# Minibinder design review: bacteriohemerythrin

The target is bacteriohemerythrin.

Target sequence: MYPGVCHSIFDKVVLMAFLEWDEKYSVGIEEIDQQHKRLFDLINKLYGTVQKVNGANDLQSSIIELSAILAAVDKMEDYASYHFSTEENYMLEYSYPDYKAHKKAHDLFFESVRKFKREIDEGKGFKLTDILEYLKKWLTGHVLTTDQKYRKFFKKKGLS

Starting binder sequence: QKFARFLRILIYILNLIAKNGNYSKELIEAAKNAFKDEVFPLDDDDEDEEEILRLFDRLANADDPEEMERLFARILERLRRMLRRRAAAQ

Predicted structure:
Amino acid sequence: MYPGVCHSIFDKVVLMAFLEWDEKYSVGIEEIDQQHKRLFDLINKLYGTVQKVNGANDLQSSIIELSAILAAVDKMEDYASYHFSTEENYMLEYSYPDYKAHKKAHDLFFESVRKFKREIDEGKGFKLTDILEYLKKWLTGHVLTTDQKYRKFFKKKGLS
Amino acid sequence: QKFARFLRILIYILNLIAKNGNYSKELIEAAKNAFKDEVFPLDDDDEDEEEILRLFDRLANADDPEEMERLFARILERLRRMLRRRAAAQ
């Protein structure tokens, strides 16, 4: 009888459902909702890229697939910058009272991504593939909480 | 941006190798060749590129674990320096 092996190597990747748009994510502004949908698409593409890394089996393949993860993160950062500017411009145009707090959340997103990259560069002990869980959690949390705070304000101003 | 992403990934992989303690000559040569292939198209005269390639060769031929650790640290230091320059330029 073979004694039980006390551990198996688990990929910590939790069951990864693609982000599906739902009306709960809407902020009542068509332009912003479309940009949020685009961010969901970029997260879903990053999920696909992470799955390819699980198949890599030599150094060259690992470099290619891990580089593709960072390329996808850079693409998401670029679009997030554009999207945040759209929101911030509306907030300034209509004098949104919580503009400073909202912009701070946007700035912290980029600081967090820079921190992730710095920790990777320094050899800290988390996996590059963990970036997907972070970005997904941040985006959905931000849209469902922080962005919802401006929904009533902009509706009163007539923005849709 | 492509070269900065490559540098970041090479640093990441080298740190994983160091954590495992597996300095096989084959793995060191693969890392060198990946770096060499990526810098060749740049066609620049970068002092760090030439030194990194020399350090990889010394690492591949080293027998003393303490020397290997020092060489590895020097390679990482130069790669990080290159990455900082590329990050500052964007």
């Amino acid at each position: 009888m073979y004694p039980g092996v006390c551990h198996s190597i688990f990929d910590k990747v939790v069951l990864m459902a693609f982000l599906e748009w739902d009306e709960k994510y809407s902020v009542g502004i068509e332009e912003i909702d479309q940009q949020h949908k685009r961010l969901f698409d970029l997260i879903n593409k990053l999920y696909g890229t992470v799955q390819k890394v699980n198949g890599a089996n030599d150094l060259q393949s690992s470099i290619i697939e891990l580089s593709a993860i960072l390329a996808a993160v850079d693409k998401m950062e670029d679009y997030a910058s554009y999207h945040f500017s759209t929101e911030e411009n509306y907030m300034l145009e209509y004098s949104y009272p919580d503009y400073k707090a909202h912009k701070k959340a946007h700035d912290l997103f980029f600081e967090s991504v820079r921190k992730f990259k710095r920790e990777i560069d320094e050899g800290k002990g988390f996996k590059l593939t963990d970036i997907l869980e972070y970005l997904k959690k941040w985006l959905t949390g931000h849209v469902l909480t922080t962005d919802q705070k401006y929904r009533k304000f902009f509706k009163k101003k007539g923005l849709s | 941006q492509k070269f900065a992403r490559f540098l970041r990934i090479l640093i990441y992989i080298l740190n994983l190798i160091a954590k495992n303690g597996n300095y096989s000559k084959e793995l060191i040569e693969a890392a060198k060749n990946a770096f060499k292939d990526e810098v060749f198209p740049l066609d620049d005269d970068d002092e760090d590129e030439e030194e990194i390639l020399r350090l990889f060769d010394r690492l591949a031929n080293a027998d003393d674990p303490e020397e290997m650790e020092r060489l590895f640290a020097r390679i990482l230091e130069r790669l990080r320096r290159m990455l900082r320059r590329r990050a500052a330029a964007q």

All structures and binding effects described here are computed predictions, and none comes from a laboratory measurement.

## Trial 1: R5L+N15L+L27Y

The thing to know about R5L+N15L+L27Y is that it greatly weakens the predicted interaction, leaving no reliable pose. In the starting binder, R5 lies against target L70 and A71 and forms a salt bridge with D74, which leucine cannot do. Binder N15 touches target G123, and binder L27 grazes target L59. The three effects cannot be separated.

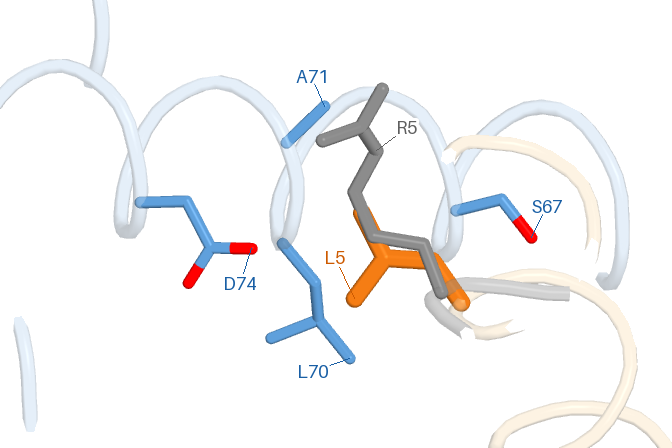
R5L beside target S67, L70, A71 and D74, with the old side chain gray, the new one orange and the target's residues blue. Each close-up shows one of several predicted models, with close polar atoms joined by dashes; a bond that most other predictions lack is treated as absent in the text.

## Trial 2: R8E

The R8E variant is predicted to engage the target far less strongly than the running best, still the starting design. Binder R8, on helix 1, rests against target L70 and K117 and forms a salt bridge with D121. The variant has no dependable placement, probably because glutamate breaks that bridge and brings a negative charge toward D121.

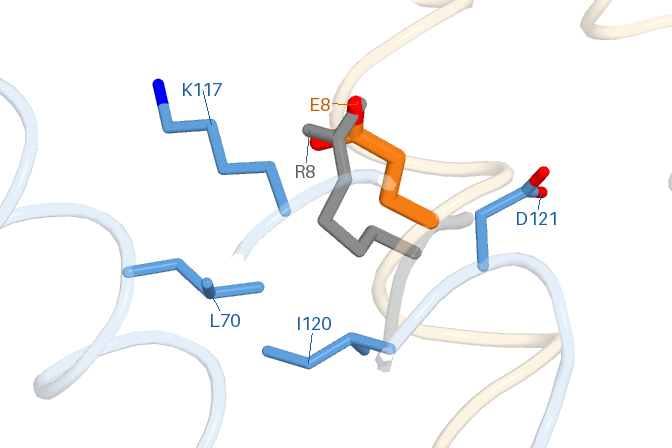
R8E with target L70, K117, I120 and D121.

## Trial 3: R5F+R8E+A34Q

The computed outcome of R5F+R8E+A34Q is a large loss of binding, with no trustworthy pose. The binder gives up the arginines that pair with target D74 and D121, and gains bulk at position 34 on helix 2, near target Q60 and I63. R8E alone does comparable damage, so little is learned about the other substitutions.

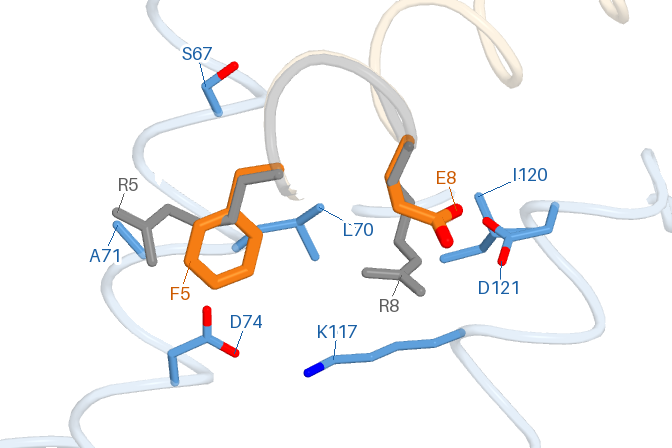
R5F+R8E laid onto the earlier design's pose, near target L70, D74, K117 and D121.

## Trial 4: R8K+L27W+R80Q

The thing to know about R8K+L27W+R80Q is that it sharply weakens modelled binding and leaves the pose uncertain. Lysine keeps the charge at binder position 8 but lacks arginine's broad hydrogen-bonding head. Binder R80, on helix 4, had hydrogen-bonded to the backbone of target D121 and touched E122, while tryptophan adds bulk near target L59. Any of these changes could be responsible.

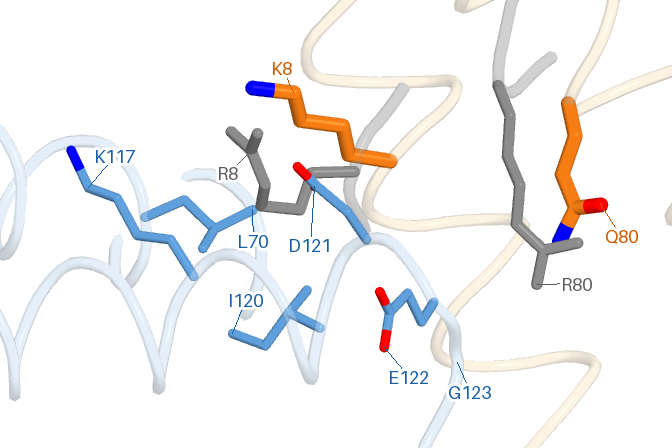
R8K+R80Q with target K117, D121 and E122.

## Trial 5: D46T

The D46T variant is expected to engage the target more strongly than the running best, and it takes over that role. Binder position 46 lies in a loop and makes no lasting target contact as either residue, so contacts do not explain the gain. Removing a charge from an acidic stretch might help indirectly.

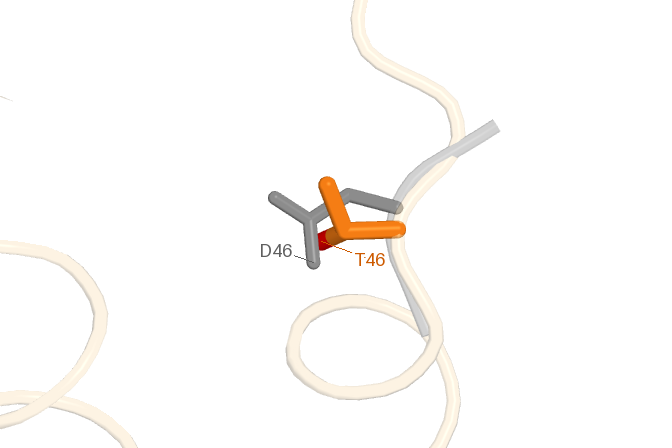
D46T with the old binder laid onto the new pose and no target residue close enough to draw.

## Trial 6: R8E+Y12I

The predicted outcome of R8E+Y12I is a large loss of binding, and the binder cannot be placed reliably. Besides removing the salt bridge to target D121, the pair replaces binder Y12, which touches target L66, I120, K127 and L128 and hydrogen-bonds to the L128 backbone. Isoleucine cannot make that bond, but R8E may account for the loss by itself.

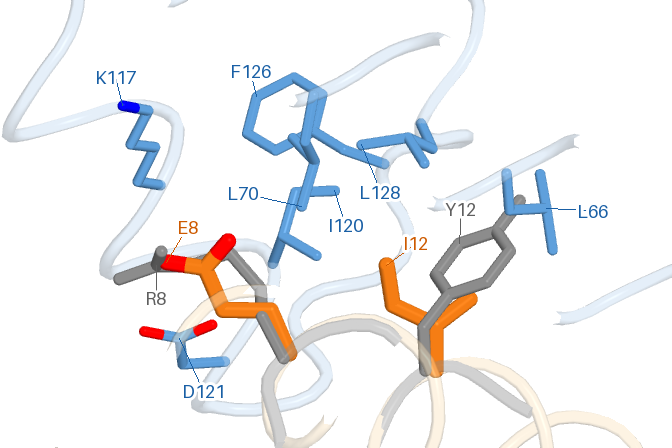
R8E+Y12I laid onto the earlier design's pose, near target L66, I120, D121 and L128.

## Trial 7: R5A+I9A+M68K

The thing to know about R5A+I9A+M68K is that it strengthens the predicted interaction, and all three substitutions join D46T in the running best. Binder A5 still touches target L70 and A71, so the D74 salt bridge is dispensable here. Binder A9 keeps target L66 and S67 but gives up I63 and L70. Position 68, on binder helix 4, stays out of contact.

Nearby, binder F6 gains target I64 and a backbone hydrogen bond to S67, and binder R8 reaches target I120. Binder Y12 loses target K127 and L128. Smaller side chains may let helix 1 settle differently, though no single substitution can be credited.

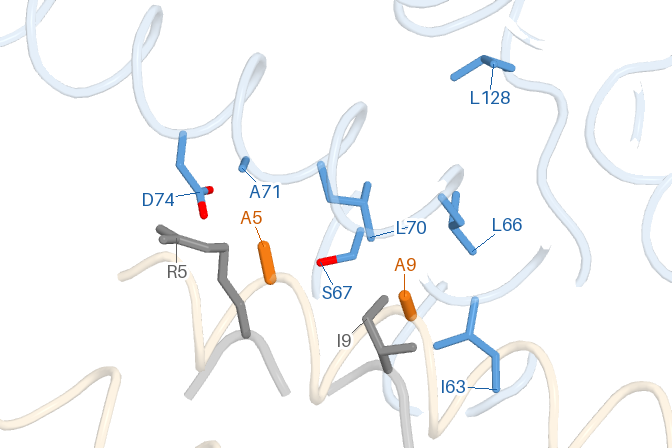
R5A+I9A with target I63, L66, S67, L70, A71 and D74.

## Trial 8: L16V

The L16V variant is predicted to engage the target about as strongly as the running best, which stays unchanged. Binder L16 touches target V5 and I9, whereas the shorter valine keeps no steady contact. These contacts seem to contribute little in this design.

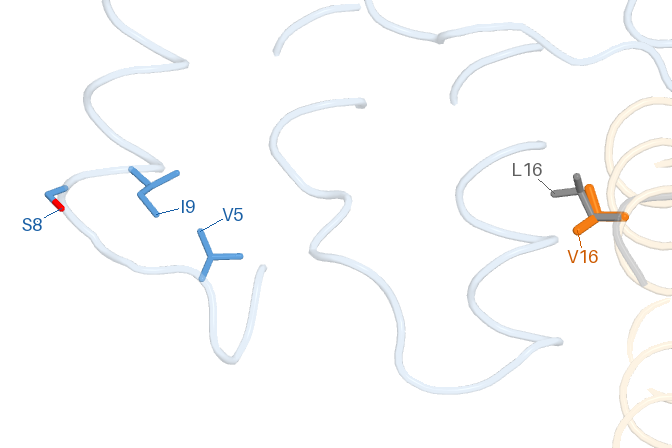
L16V with target V5, S8 and I9.

## Trial 9: R8E+L16Q+L27E

The modelled outcome of R8E+L16Q+L27E is a loss of binding. Binder E8 loses arginine's contacts with target L70, K117, I120 and D121 and sits near the like charge of D74. Binder E27 keeps target Y2 but loses L59, while binder Q16 keeps target V5 and hydrogen-bonds to the G123 backbone. Binder R80 now forms a salt bridge with target D121, which may partly offset the charge reversal.

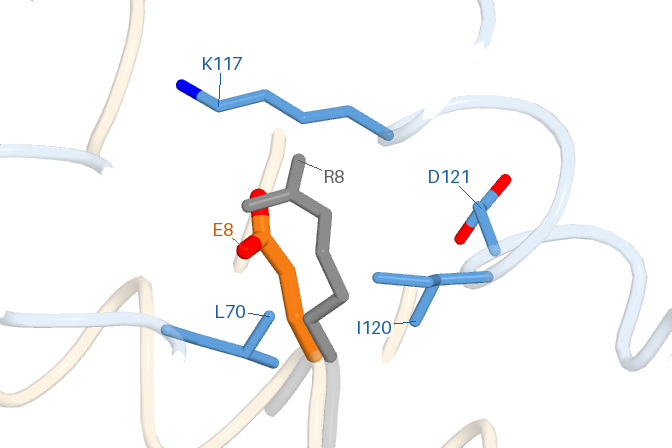
R8E with target L70, K117, I120 and D121.

## Trial 10: R8Q+A34I

The thing to know about R8Q+A34I is that it greatly weakens the computed interaction. Neutral Q8 only brushes the target residues that arginine held and cannot form the salt bridge. Binder I34 adds target L59 and I63 to its Q60 contact, but binder F6, L10 and I13 lose target I64, I63 and L59, respectively. The added bulk may displace helix 1, although the lost arginine could be sufficient.

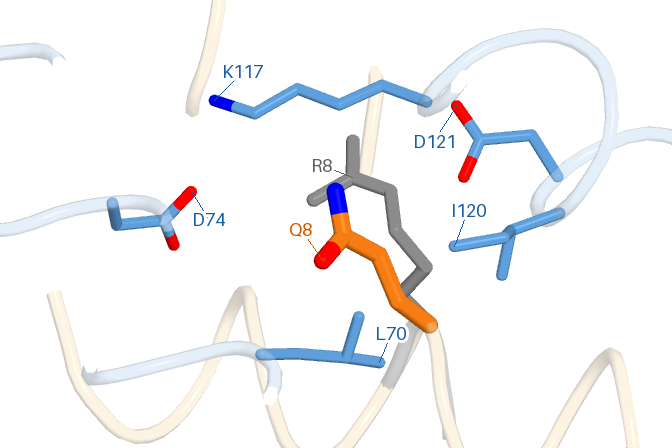
R8Q with target L70, D74, K117, I120 and D121.

## Trial 11: Q1E+A9H

The Q1E+A9H variant is expected to engage the target far less strongly than the running best, and has no credible pose. Binder A9 sits against target L66 and S67, where a polar ring may fit poorly. Binder Q1 skims target D74 and D78, so glutamate could add repulsion.

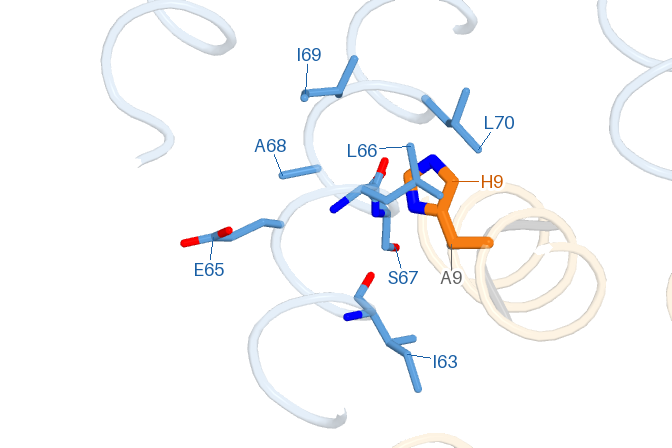
A9H laid onto the earlier design's pose, near target I63, L66, S67 and L70.

## Trial 12: F6E+R8L

The predicted outcome of F6E+R8L is a large loss of binding. Binder E6 abandons target I63 and I64 and loses the backbone hydrogen bond to S67, consistent with a charge being unsuited to this hydrophobic patch. Binder L8 touches the same target residues as arginine but makes no salt bridge. New contacts from binder E38 to target Q60 and I64 do not make up the difference.

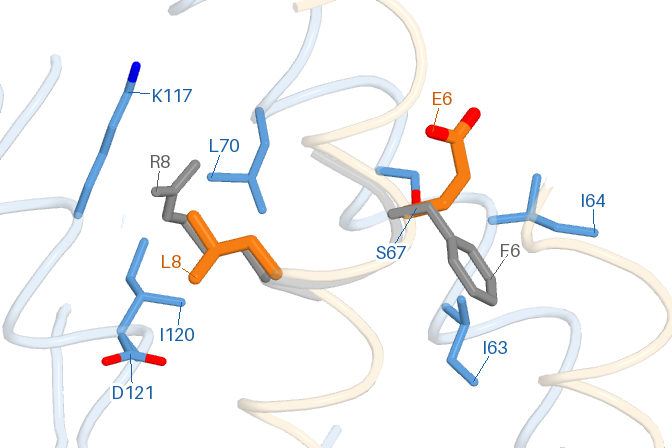
F6E+R8L with target I63, I64, S67, L70 and D121.

## Trial 13: F6I+D37N

The thing to know about F6I+D37N is that it weakens modelled binding. On binder helix 2, N37 preserves the hydrogen bond to target Q60. Binder I6 touches only target S67, losing I63, I64 and the backbone hydrogen bond. Position 6 is therefore the likelier cause, suggesting that hydrophobicity without the ring's reach is insufficient.

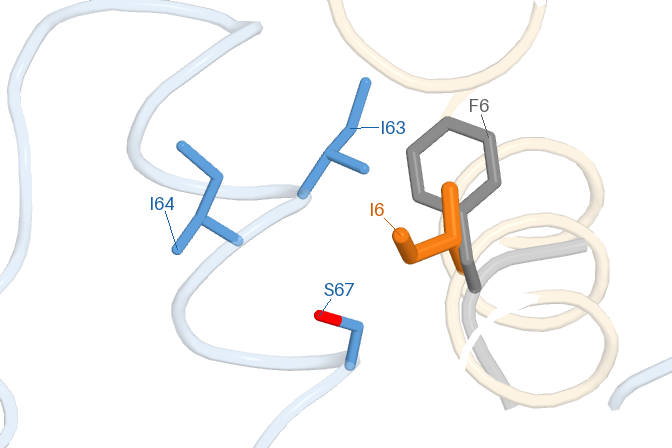
F6I with target I63, I64 and S67.

## Trial 14: A9V+L27F

The A9V+L27F variant is predicted to engage the target much less strongly than the running best, with no settled pose. Both binder side chains grow, position 9 against target L66 and S67, and position 27 against target Y2 and L59. Crowding is plausible, but the starting design accommodated isoleucine at position 9, so valine's size is not a complete explanation.

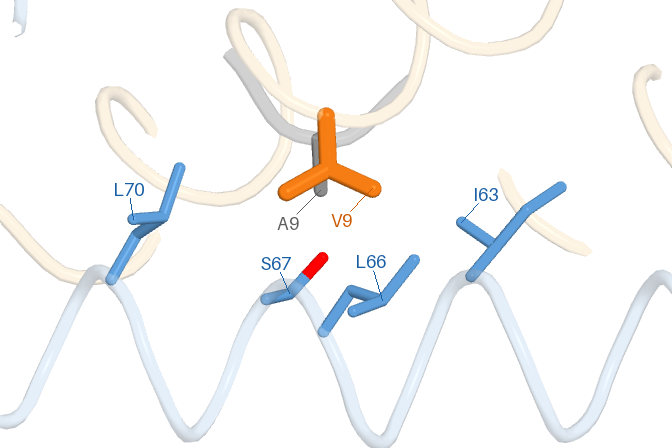
A9V with target I63, L66, S67 and L70.

## Trial 15: A9M+Y12L+A30Y

The computed outcome of A9M+Y12L+A30Y is a large loss of binding, again without a reliable placement. Larger side chains replace the binder alanines facing target L66 and S67 (position 9) and L59 (position 30). The binder also loses the Y12 ring that touches target I9, L66, I120 and F126. The two helices may no longer lie flush against the target, but the cause is unresolved.

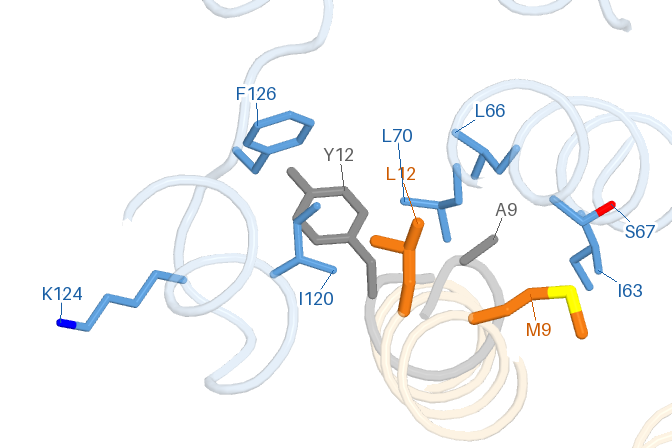
A9M+Y12L with target L66, S67, I120 and F126.

## Trial 16: Y12A+N15F

The thing to know about Y12A+N15F is that it strengthens the predicted interaction, and both substitutions enter the running best. Binder A12 keeps only target F126, while F15, a turn further along helix 1, adds target E122 to the G123 contact. Binder I13 and L16 both gain target C6. Glycine leaves backbone exposed for a flat ring to cover, which may explain why phenylalanine suits this spot.

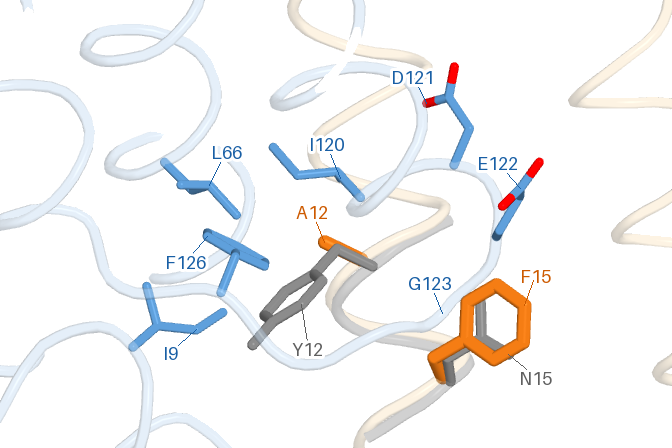
Y12A+N15F with target L66, I120, E122, G123 and F126.

## Trial 17: F15N

The F15N variant is expected to engage the target far less strongly than the running best. Restored to asparagine, binder position 15 loses target E122 and G123 and just grazes D121. Binder R8 gains a salt bridge with target D74 but leaves L70, K117 and I120. This reversal isolates F15 as important when position 12 is alanine, perhaps because the ring holds helix 1 in place.

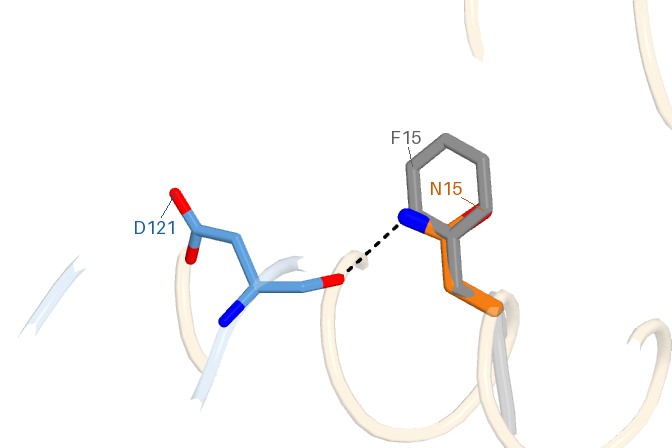
F15N near target D121, with the old binder laid onto the new pose.

## Trial 18: F6K+R8L+I11V

The predicted outcome of F6K+R8L+I11V is a large loss of binding, with no dependable pose. Binder K6 brings a charge to target I63 and I64. Binder L8 cannot form the salt bridge to target D121, and V11 shortens another side chain touching that residue. The result agrees with earlier trials at positions 6 and 8 but says little about valine.

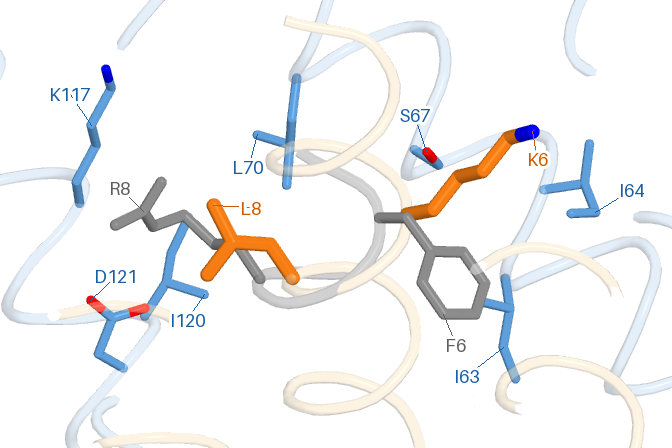
F6K+R8L laid onto the earlier design's pose, near target I63, I64, L70 and D121.

## The final design

The best design overall comes from trial 16 and carries R5A+I9A+Y12A+N15F+D46T+M68K. Its predicted binding is far better than that of the starting design, and its interface is modelled with confidence.

Final binder sequence: QKFAAFLRALIAILFLIAKNGNYSKELIEAAKNAFKDEVFPLDDDTEDEEEILRLFDRLANADDPEEKERLFARILERLRRMLRRRAAAQ

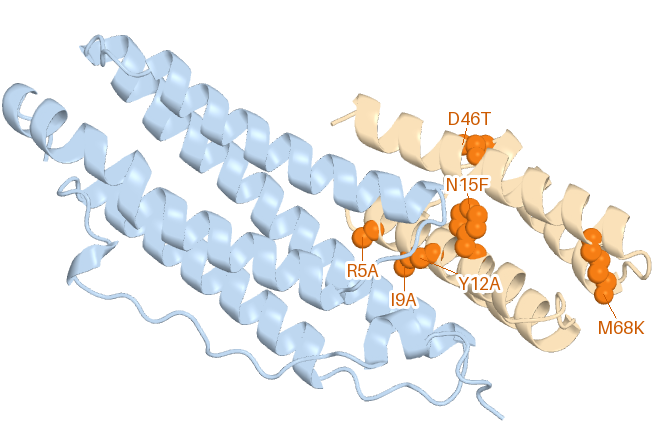
The final complex, with the target pale blue, the binder pale orange and side chains that differ from the start shown as orange spheres.

## What this target wants

The predictions favor an interface carried mainly by binder helix 1. Position 8 favors arginine, lying along target L70, K117 and I120 and pairing with D121. Position 15 favors phenylalanine over target E122 and G123, at least alongside A12. Single substitutions support both choices. Phenylalanine also appears preferred at position 6, against target I63, I64 and S67, though that evidence comes from combinations.

Around these anchors, the favored design has alanines at positions 5, 9 and 12, none tested alone. Binder I13, I17, L27 and A30 give hydrophobic cover to target L59, while binder D37 and R80 hydrogen-bond to target Q60 and the D121 backbone. Position 16 tolerates valine, and threonine is favored at position 46 for reasons the contacts do not reveal.

The predictions argue against replacing R8, especially with an acid, and against a charge or isoleucine at position 6. Enlarging A9, L27, A30 or A34 also accompanies predicted losses, though always together with other substitutions.